# A nanobody against the helix, loop and sheet of a DUF2867 protein

The surface this nanobody covers on its target, a DUF2867 domain-containing protein from Actinomycetes, consists of a short helix, the loop that follows it and a neighbouring patch of β-sheet.

The target sequence is: MTDPVARPRVADRVRHIPVPPAAHALSTLPRIDYENAVLAEPDPAPDRTALRWARAVLEDADAETRQALTQGWTSLGLALAPAGSDGHVLGWRVRGSTPDAVLLAADATRGLRGELLFQRAQGTLLLACFIRLDDDAARALWAQVESHHPQVMHRLLEQAVSRAT

The starting nanobody is: QVKLQQSGGGLVQPGGSLRLSCAASESISGPYMMGWYRQAPGNQRELVATISSSGLLIYADSVKGRFTISRDNAKNTVYLQMNNLEPGDTAVYYCNLRVVVAISYREDYWGQGTQVTVSS

Predicted starting complex, target first:
């Protein structure tokens, strides 16, 4: 039996999508002012829980990437726990976890609140981000990073898939 | 269209327990979150505990270890078991059902509210 279709490259297996309804339902924010989702289709797909995927994406990134992420989140006013803290993934608090989904949140020091969602299904991995902006200062901060944020998420997931395959 | 019927609540001494329930008038076929918010006089309504259609549990930090949310799918009902109650838990508790109804849009349904009073 021959393979009728060539497998796409890793970059082609990671794509932006609208946030799926099942993922959108998991946000605890009363209002979502920005949302973004990236979907990966690893081939082969490792048998990992959503929490293990979250650690693989965020904590197994190289040191330069981890430092840039935490500096960026901190300058947005997201209060991160120290690296390695129990119940956290790269400083984000685990709000809830099942084998198929993990919701991460960071406390706001200003009017910006954020959530990261990792969700697995049928050999796929979703990374979604939800942002709430409570005042003009938060909106101004977010406006400085918003245009680049989707590419940051895409690159994070792309690199994690590359490491796992 | 969906109606939420709450029951439970009342007056209890510190250290006591109460169980709240909330029944939805129909089963929900799409993704949702169902749970409890509370509001004390002069405060904003705050999340207490919620459970997703896929079984994800979320608790406020102030109630972790004391409150437990659970769901009976056959009855379309969620329960909030509240143990080791403190005066700071005094509030009106509102059942909430949040349903995804369109791309990037969620709709909230609210119960009528149930008073919980913790006083010595």

Numbering runs sequentially along each chain, without an antibody scheme. On the target, the helix spans P21 to L26, the loop spans S27 to I32, and the strands supply E35 and the region around R95 to T98. All three CDRs of the binder reach the helix, while CDR2 also lies on the sheet and CDR3 also meets the loop.

The structures and binding outcomes described here come from computational prediction, and none has been measured. Each trial mutates the parent, meaning the best binder so far, and is compared with it.

## The helix and the adjoining sheet

Trial 1 is L56T + Y105S + R106T. In the parent, L56 rests on target L26, G96, S97 and T98, and Y105 grazes target H24. Binder R106 lies against target H24 and I32 and hydrogen-bonds to the backbone of S27 and L29. The variant is expected to be a much weaker binder, and it has no reliable pose. Threonine is probably too short to replace the arginine, though the other mutations may contribute.

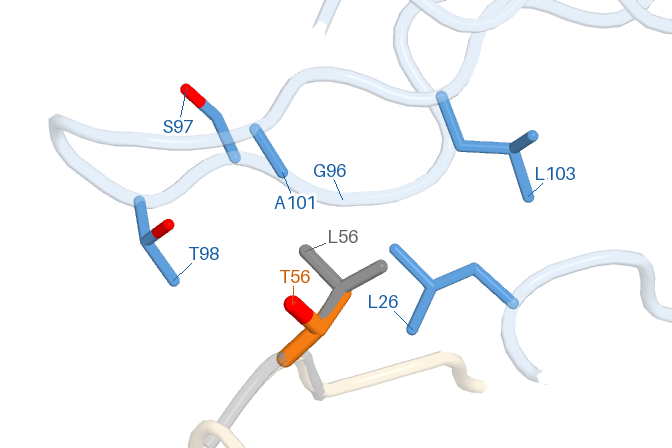
L56T laid onto the parent's pose, with the old side chain gray, the new one orange, and target residues including L26, G96, S97 and T98 blue. Here and below, any dashes link polar atoms that lie close in one sampled model; the description keeps to bonds found in a majority of the models.

Trial 2, M33F + V100M, changes two residues facing the target helix: M33 touches its L26, and V100 its P21 and A25. Much weaker binding is predicted, with no dependable placement of the nanobody. Both replacements are hydrophobic but larger, so crowding against the helix is a plausible cause.

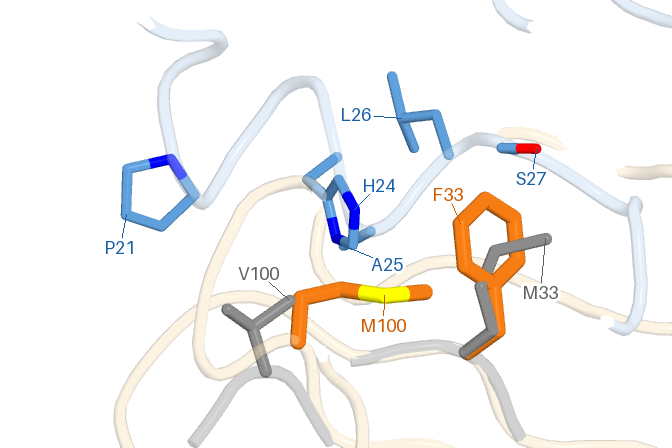
M33F + V100M overlaid on the parent's pose beside target P21, A25 and L26.

Trial 3 makes the single mutation I58T, where isoleucine sits against target T28 and R95. This is expected to be a far weaker binder. Threonine keeps both neighbours, but the surroundings shift: binder L47 leaves target T28, binder M33 reaches target S27 and T28, and binder Y37 hydrogen-bonds to the T28 backbone. The new contacts evidently do not compensate. The site probably prefers a nonpolar group against the target's threonine methyl and arginine stem.

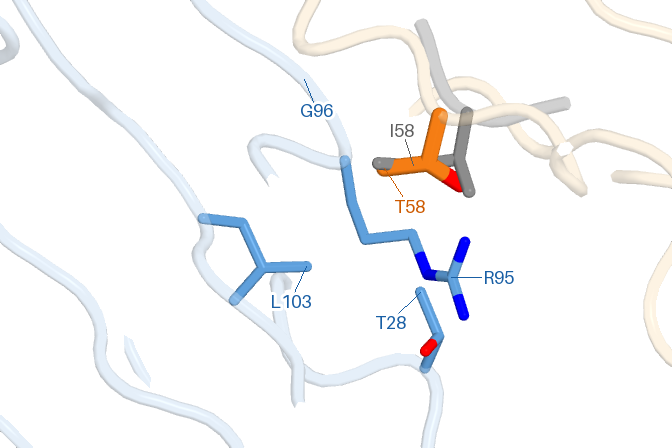
I58T with target T28, R95, G96 and L103.

In trial 4, P31I + L56H + I58E, the proline being replaced touches target P21 and A22, while L56 and I58 cover the target strand from R95 to T98. The prediction is again for much weaker binding, and no pose is trustworthy. Glutamate may offend the same nonpolar preference as threonine at binder position 58, despite the nearby target R95, but its effect is not isolated.

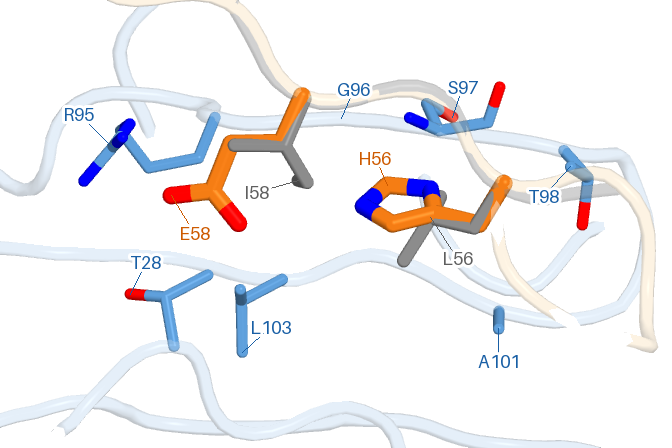
L56H and I58E placed on the parent's pose near target T28 and R95 to T98.

Trial 5 combines S52W + L56Y + R98K. Binder S52 only brushes target L26, L56 bridges that leucine and the sheet, and R98 hydrogen-bonds to the backbone of target L29. The combination is expected to bind far more weakly and has no convincing docked position. Tryptophan may lack room, and lysine may not reproduce arginine's hydrogen-bond geometry.

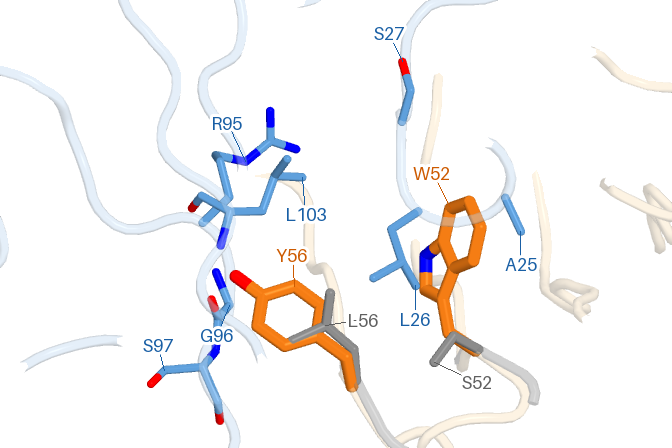
S52W and L56Y superimposed on the parent's pose, with target A25, L26, G96 and S97.

Trial 6, M33L + L56I, makes conservative changes at two residues that both lean on target L26. A much weaker binder is predicted, with a pose too uncertain to give contacts. Since both side chains stay hydrophobic, shape seems to matter at one or both positions.

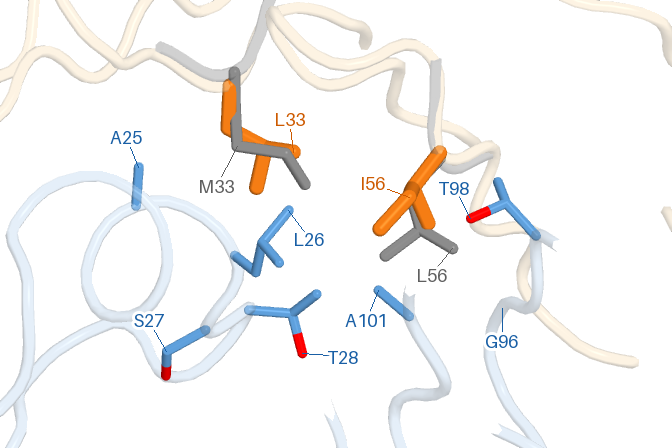
M33L + L56I near target A25, L26, G96 and T98.

Trial 7 is M33Q + L56F + A102S, changing the same pair around target L26 along with an alanine that has no stable contact. The variant is expected to bind about as well as the parent, which is retained. Binder Q33 hydrogen-bonds to the backbone of target A25 and L26, and F56 keeps leucine's partners while adding target A101 and L103. A gain at one site may offset a loss at another, or all three changes may be nearly neutral.

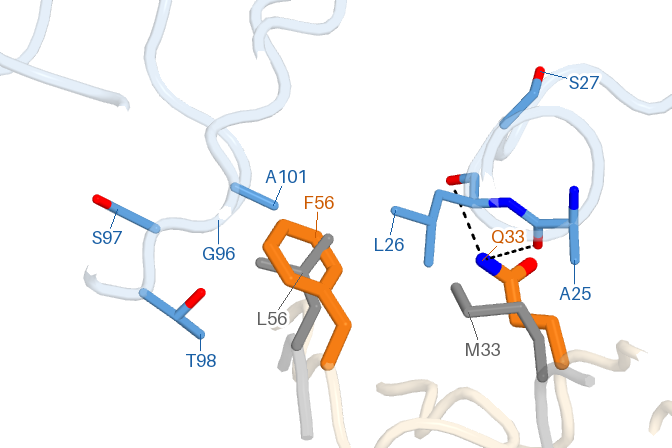
M33Q and L56F with target A25, L26, G96 to T98 and A101.

## The loop backbone

Trial 8, Y32M + R106I, replaces a tyrosine that skims target A25 and the arginine that bonds to target S27 and L29. Predicted binding is much weaker, and no clear pose emerges. An isoleucine side chain cannot donate hydrogen bonds to the loop, which is a likely reason, although losing the tyrosine could also matter.

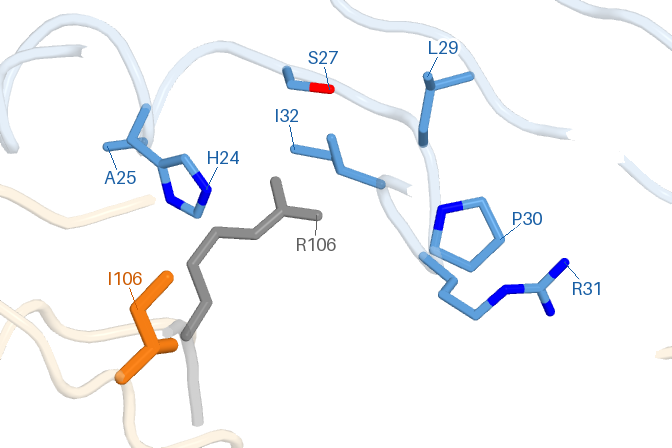
R106I set on the parent's pose, with target H24, S27, L29 and I32.

Trial 9 is I58F + R98V + R106T. The isoleucine contacts target T28 and R95, and both arginines hold the backbone of target L29. This too is expected to be a far weaker binder, with no reliable placement. Exposed backbone carbonyls suit long hydrogen-bond donors, and removing both arginines probably releases the loop.

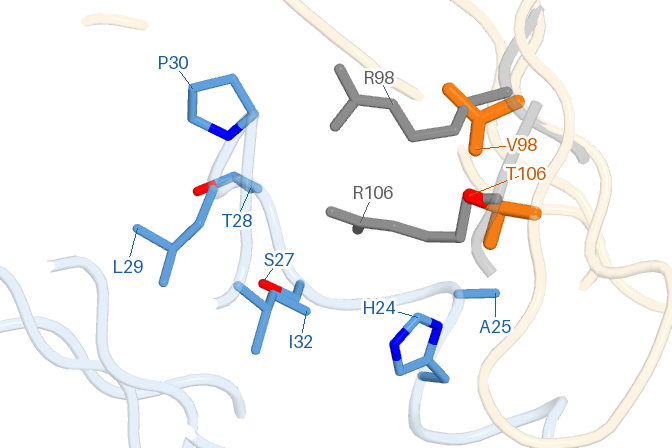
R98V and R106T on the parent's pose, alongside target H24, S27, L29 and I32.

## The sheet under CDR2

Trial 10 applies L56F + L57I to what is still the starting design. Binder L56 covers target L26 and G96 to T98, while L57 makes only glancing contact with target R95 and G96. The variant is expected to be a stronger binder and becomes the parent. As in trial 7, the ring extends to target A101 and L103, whereas I57 stays peripheral. A flat ring should suit the shallow surface over a glycine, although the two mutations cannot be credited separately.

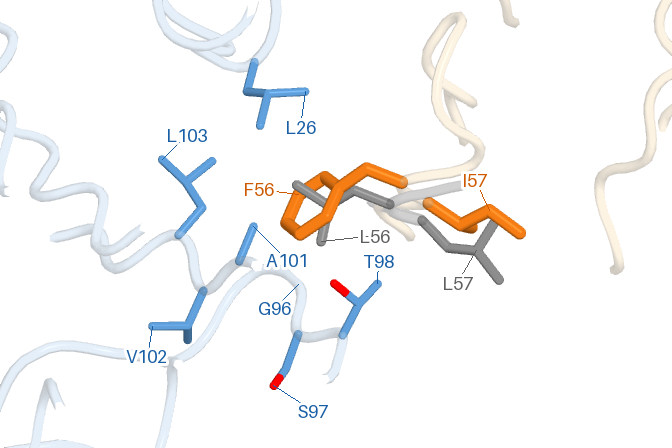
L56F + L57I over target L26, G96 to T98 and A101 to L103.

Trial 11, F56Y + I57L, adds a hydroxyl to the ring covering that patch and restores leucine at its lightly touching neighbour. Binding is predicted to be much weaker than the new parent's, and the pose is unresolved. The variant differs from the starting design only by tyrosine at position 56, suggesting that the patch accommodates the hydroxyl poorly.

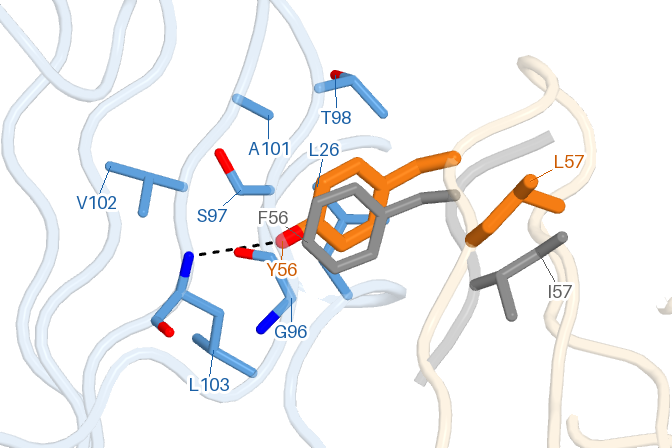
F56Y + I57L with target L26, G96, A101 and L103.

Trial 12 is Y32K + F56L, where the tyrosine lies at the edge of target A25 and the phenylalanine spans target L26 and the sheet. A far weaker binder is expected, again without a credible pose. Leucine presumably gives up the ring's extra reach, but the starting design docks with it, so suspicion also falls on Y32K. The tyrosine might support the shape of CDR1.

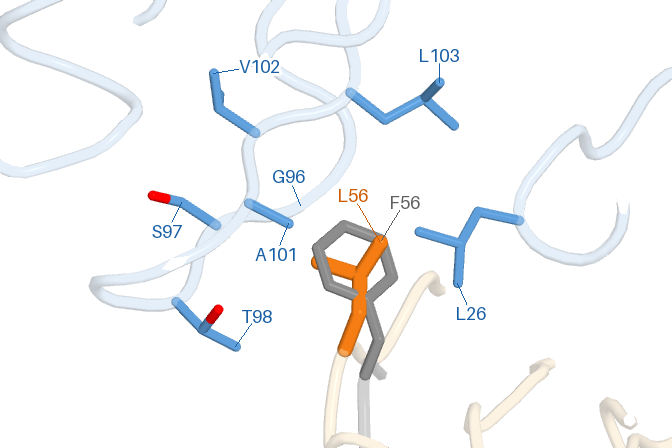
F56L against target L26, G96, A101 and L103.

## The rim and its neighbouring contacts

Trial 13, I57M + Y59R + Y105F, alters marginal contacts: I57 with target R95 and G96, Y59 with target R95, and Y105 with target H24. The variant is expected to be a weaker binder. The new residues graze the same partners, so the contacts do not explain the loss.

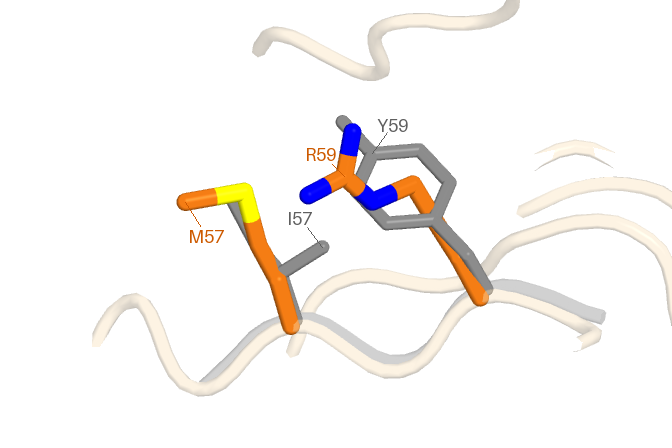
I57M and Y59R, with no target residue near enough to draw.

Trial 14 is G30N, at a CDR1 glycine with no persistent target contact. Stronger binding is predicted, and the mutation joins F56 and I57 in the parent. Asparagine makes no lasting contact either. An effect on the conformation of CDR1 is possible, but that is conjecture.

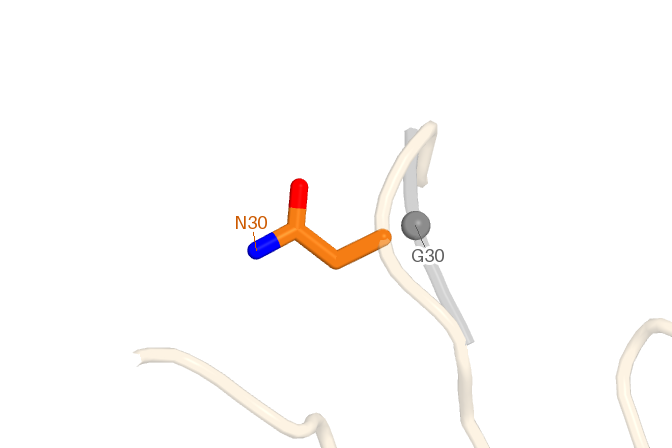
G30N, with no target residue within drawing distance.

Trial 15, R106S + D108F, changes the arginine lying across target H24, I32 and the loop backbone, plus an aspartate with no regular target partner. The result is expected to be a much weaker binder, and its position on the target is uncertain. Serine probably cannot reach the loop. Every replacement of binder R106 has fared this way, though always alongside other mutations.

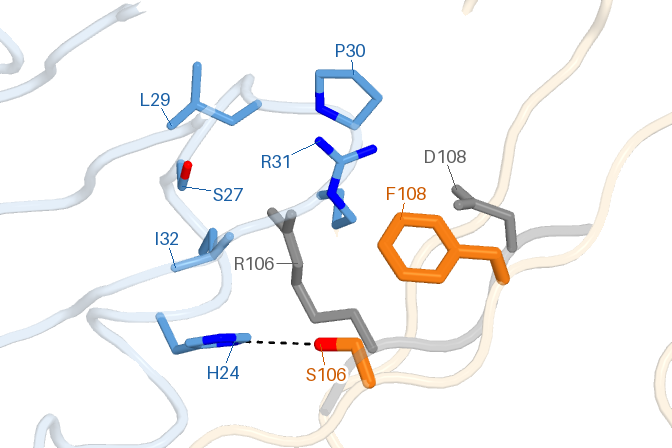
R106S + D108F near target H24, S27, L29 and I32.

Trial 16 is S53N + I58V + Y105R. Binder S53 has no consistent contact, I58 rests on target T28 and R95, and Y105 just reaches target H24. This variant is expected to be a stronger binder, and all three mutations are kept. Each new residue has essentially the contacts of the old, leaving the gain unexplained. Valine is close to threonine in shape, so the contrast with trial 3 suggests that polarity was the problem there.

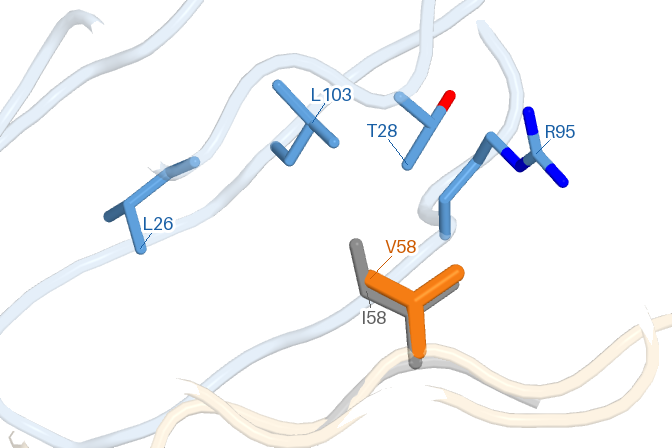
I58V with target L26, T28, R95 and L103.

## The whole interface

The best design carries G30N + S53N + L56F + L57I + I58V + Y105R and is expected to be a much stronger binder than the start.

Its sequence is: QVKLQQSGGGLVQPGGSLRLSCAASESISNPYMMGWYRQAPGNQRELVATISNSGFIVYADSVKGRFTISRDNAKNTVYLQMNNLEPGDTAVYYCNLRVVVAISRREDYWGQGTQVTVSS

In its confidently modelled interface, binder F56 lies on target L26, G96, S97 and A101 to L103. Binder V100 also touches target H24, and framework D61 forms a salt bridge with target R93.

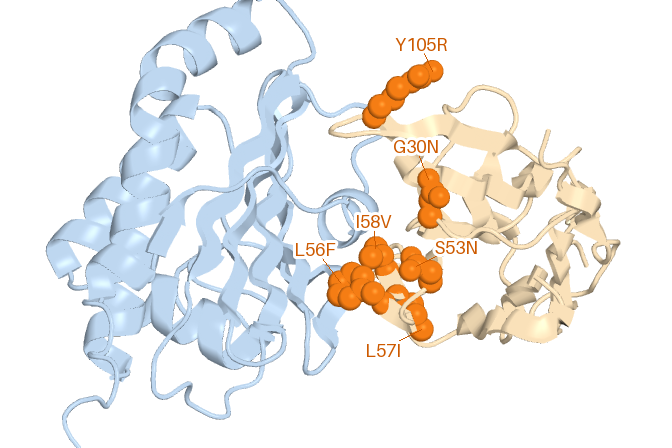
The final complex, with the target pale blue, the binder pale orange and side chains that differ from the start as orange spheres.

On the target's sheet, the predictions favor nonpolar binder side chains: phenylalanine at 56 and valine or isoleucine at 58. Along the helix they favor keeping binder P31, M33 and V100, although glutamine at 33 is tolerated in one combination. At the loop they favor the long hydrogen-bond donors R98 and R106, accompanied by binder L47 on target T28 and binder S104 bonding to target E35, neither of which was varied. Positions outside the direct interface can also help, as asparagine at 30 does.

The clearest things to avoid are hydroxyl-bearing replacements at binder positions 56 and 58. With less certainty, because the mutations came in groups, the predictions also disfavor shortening either arginine, adding bulk against the helix and replacing binder Y32.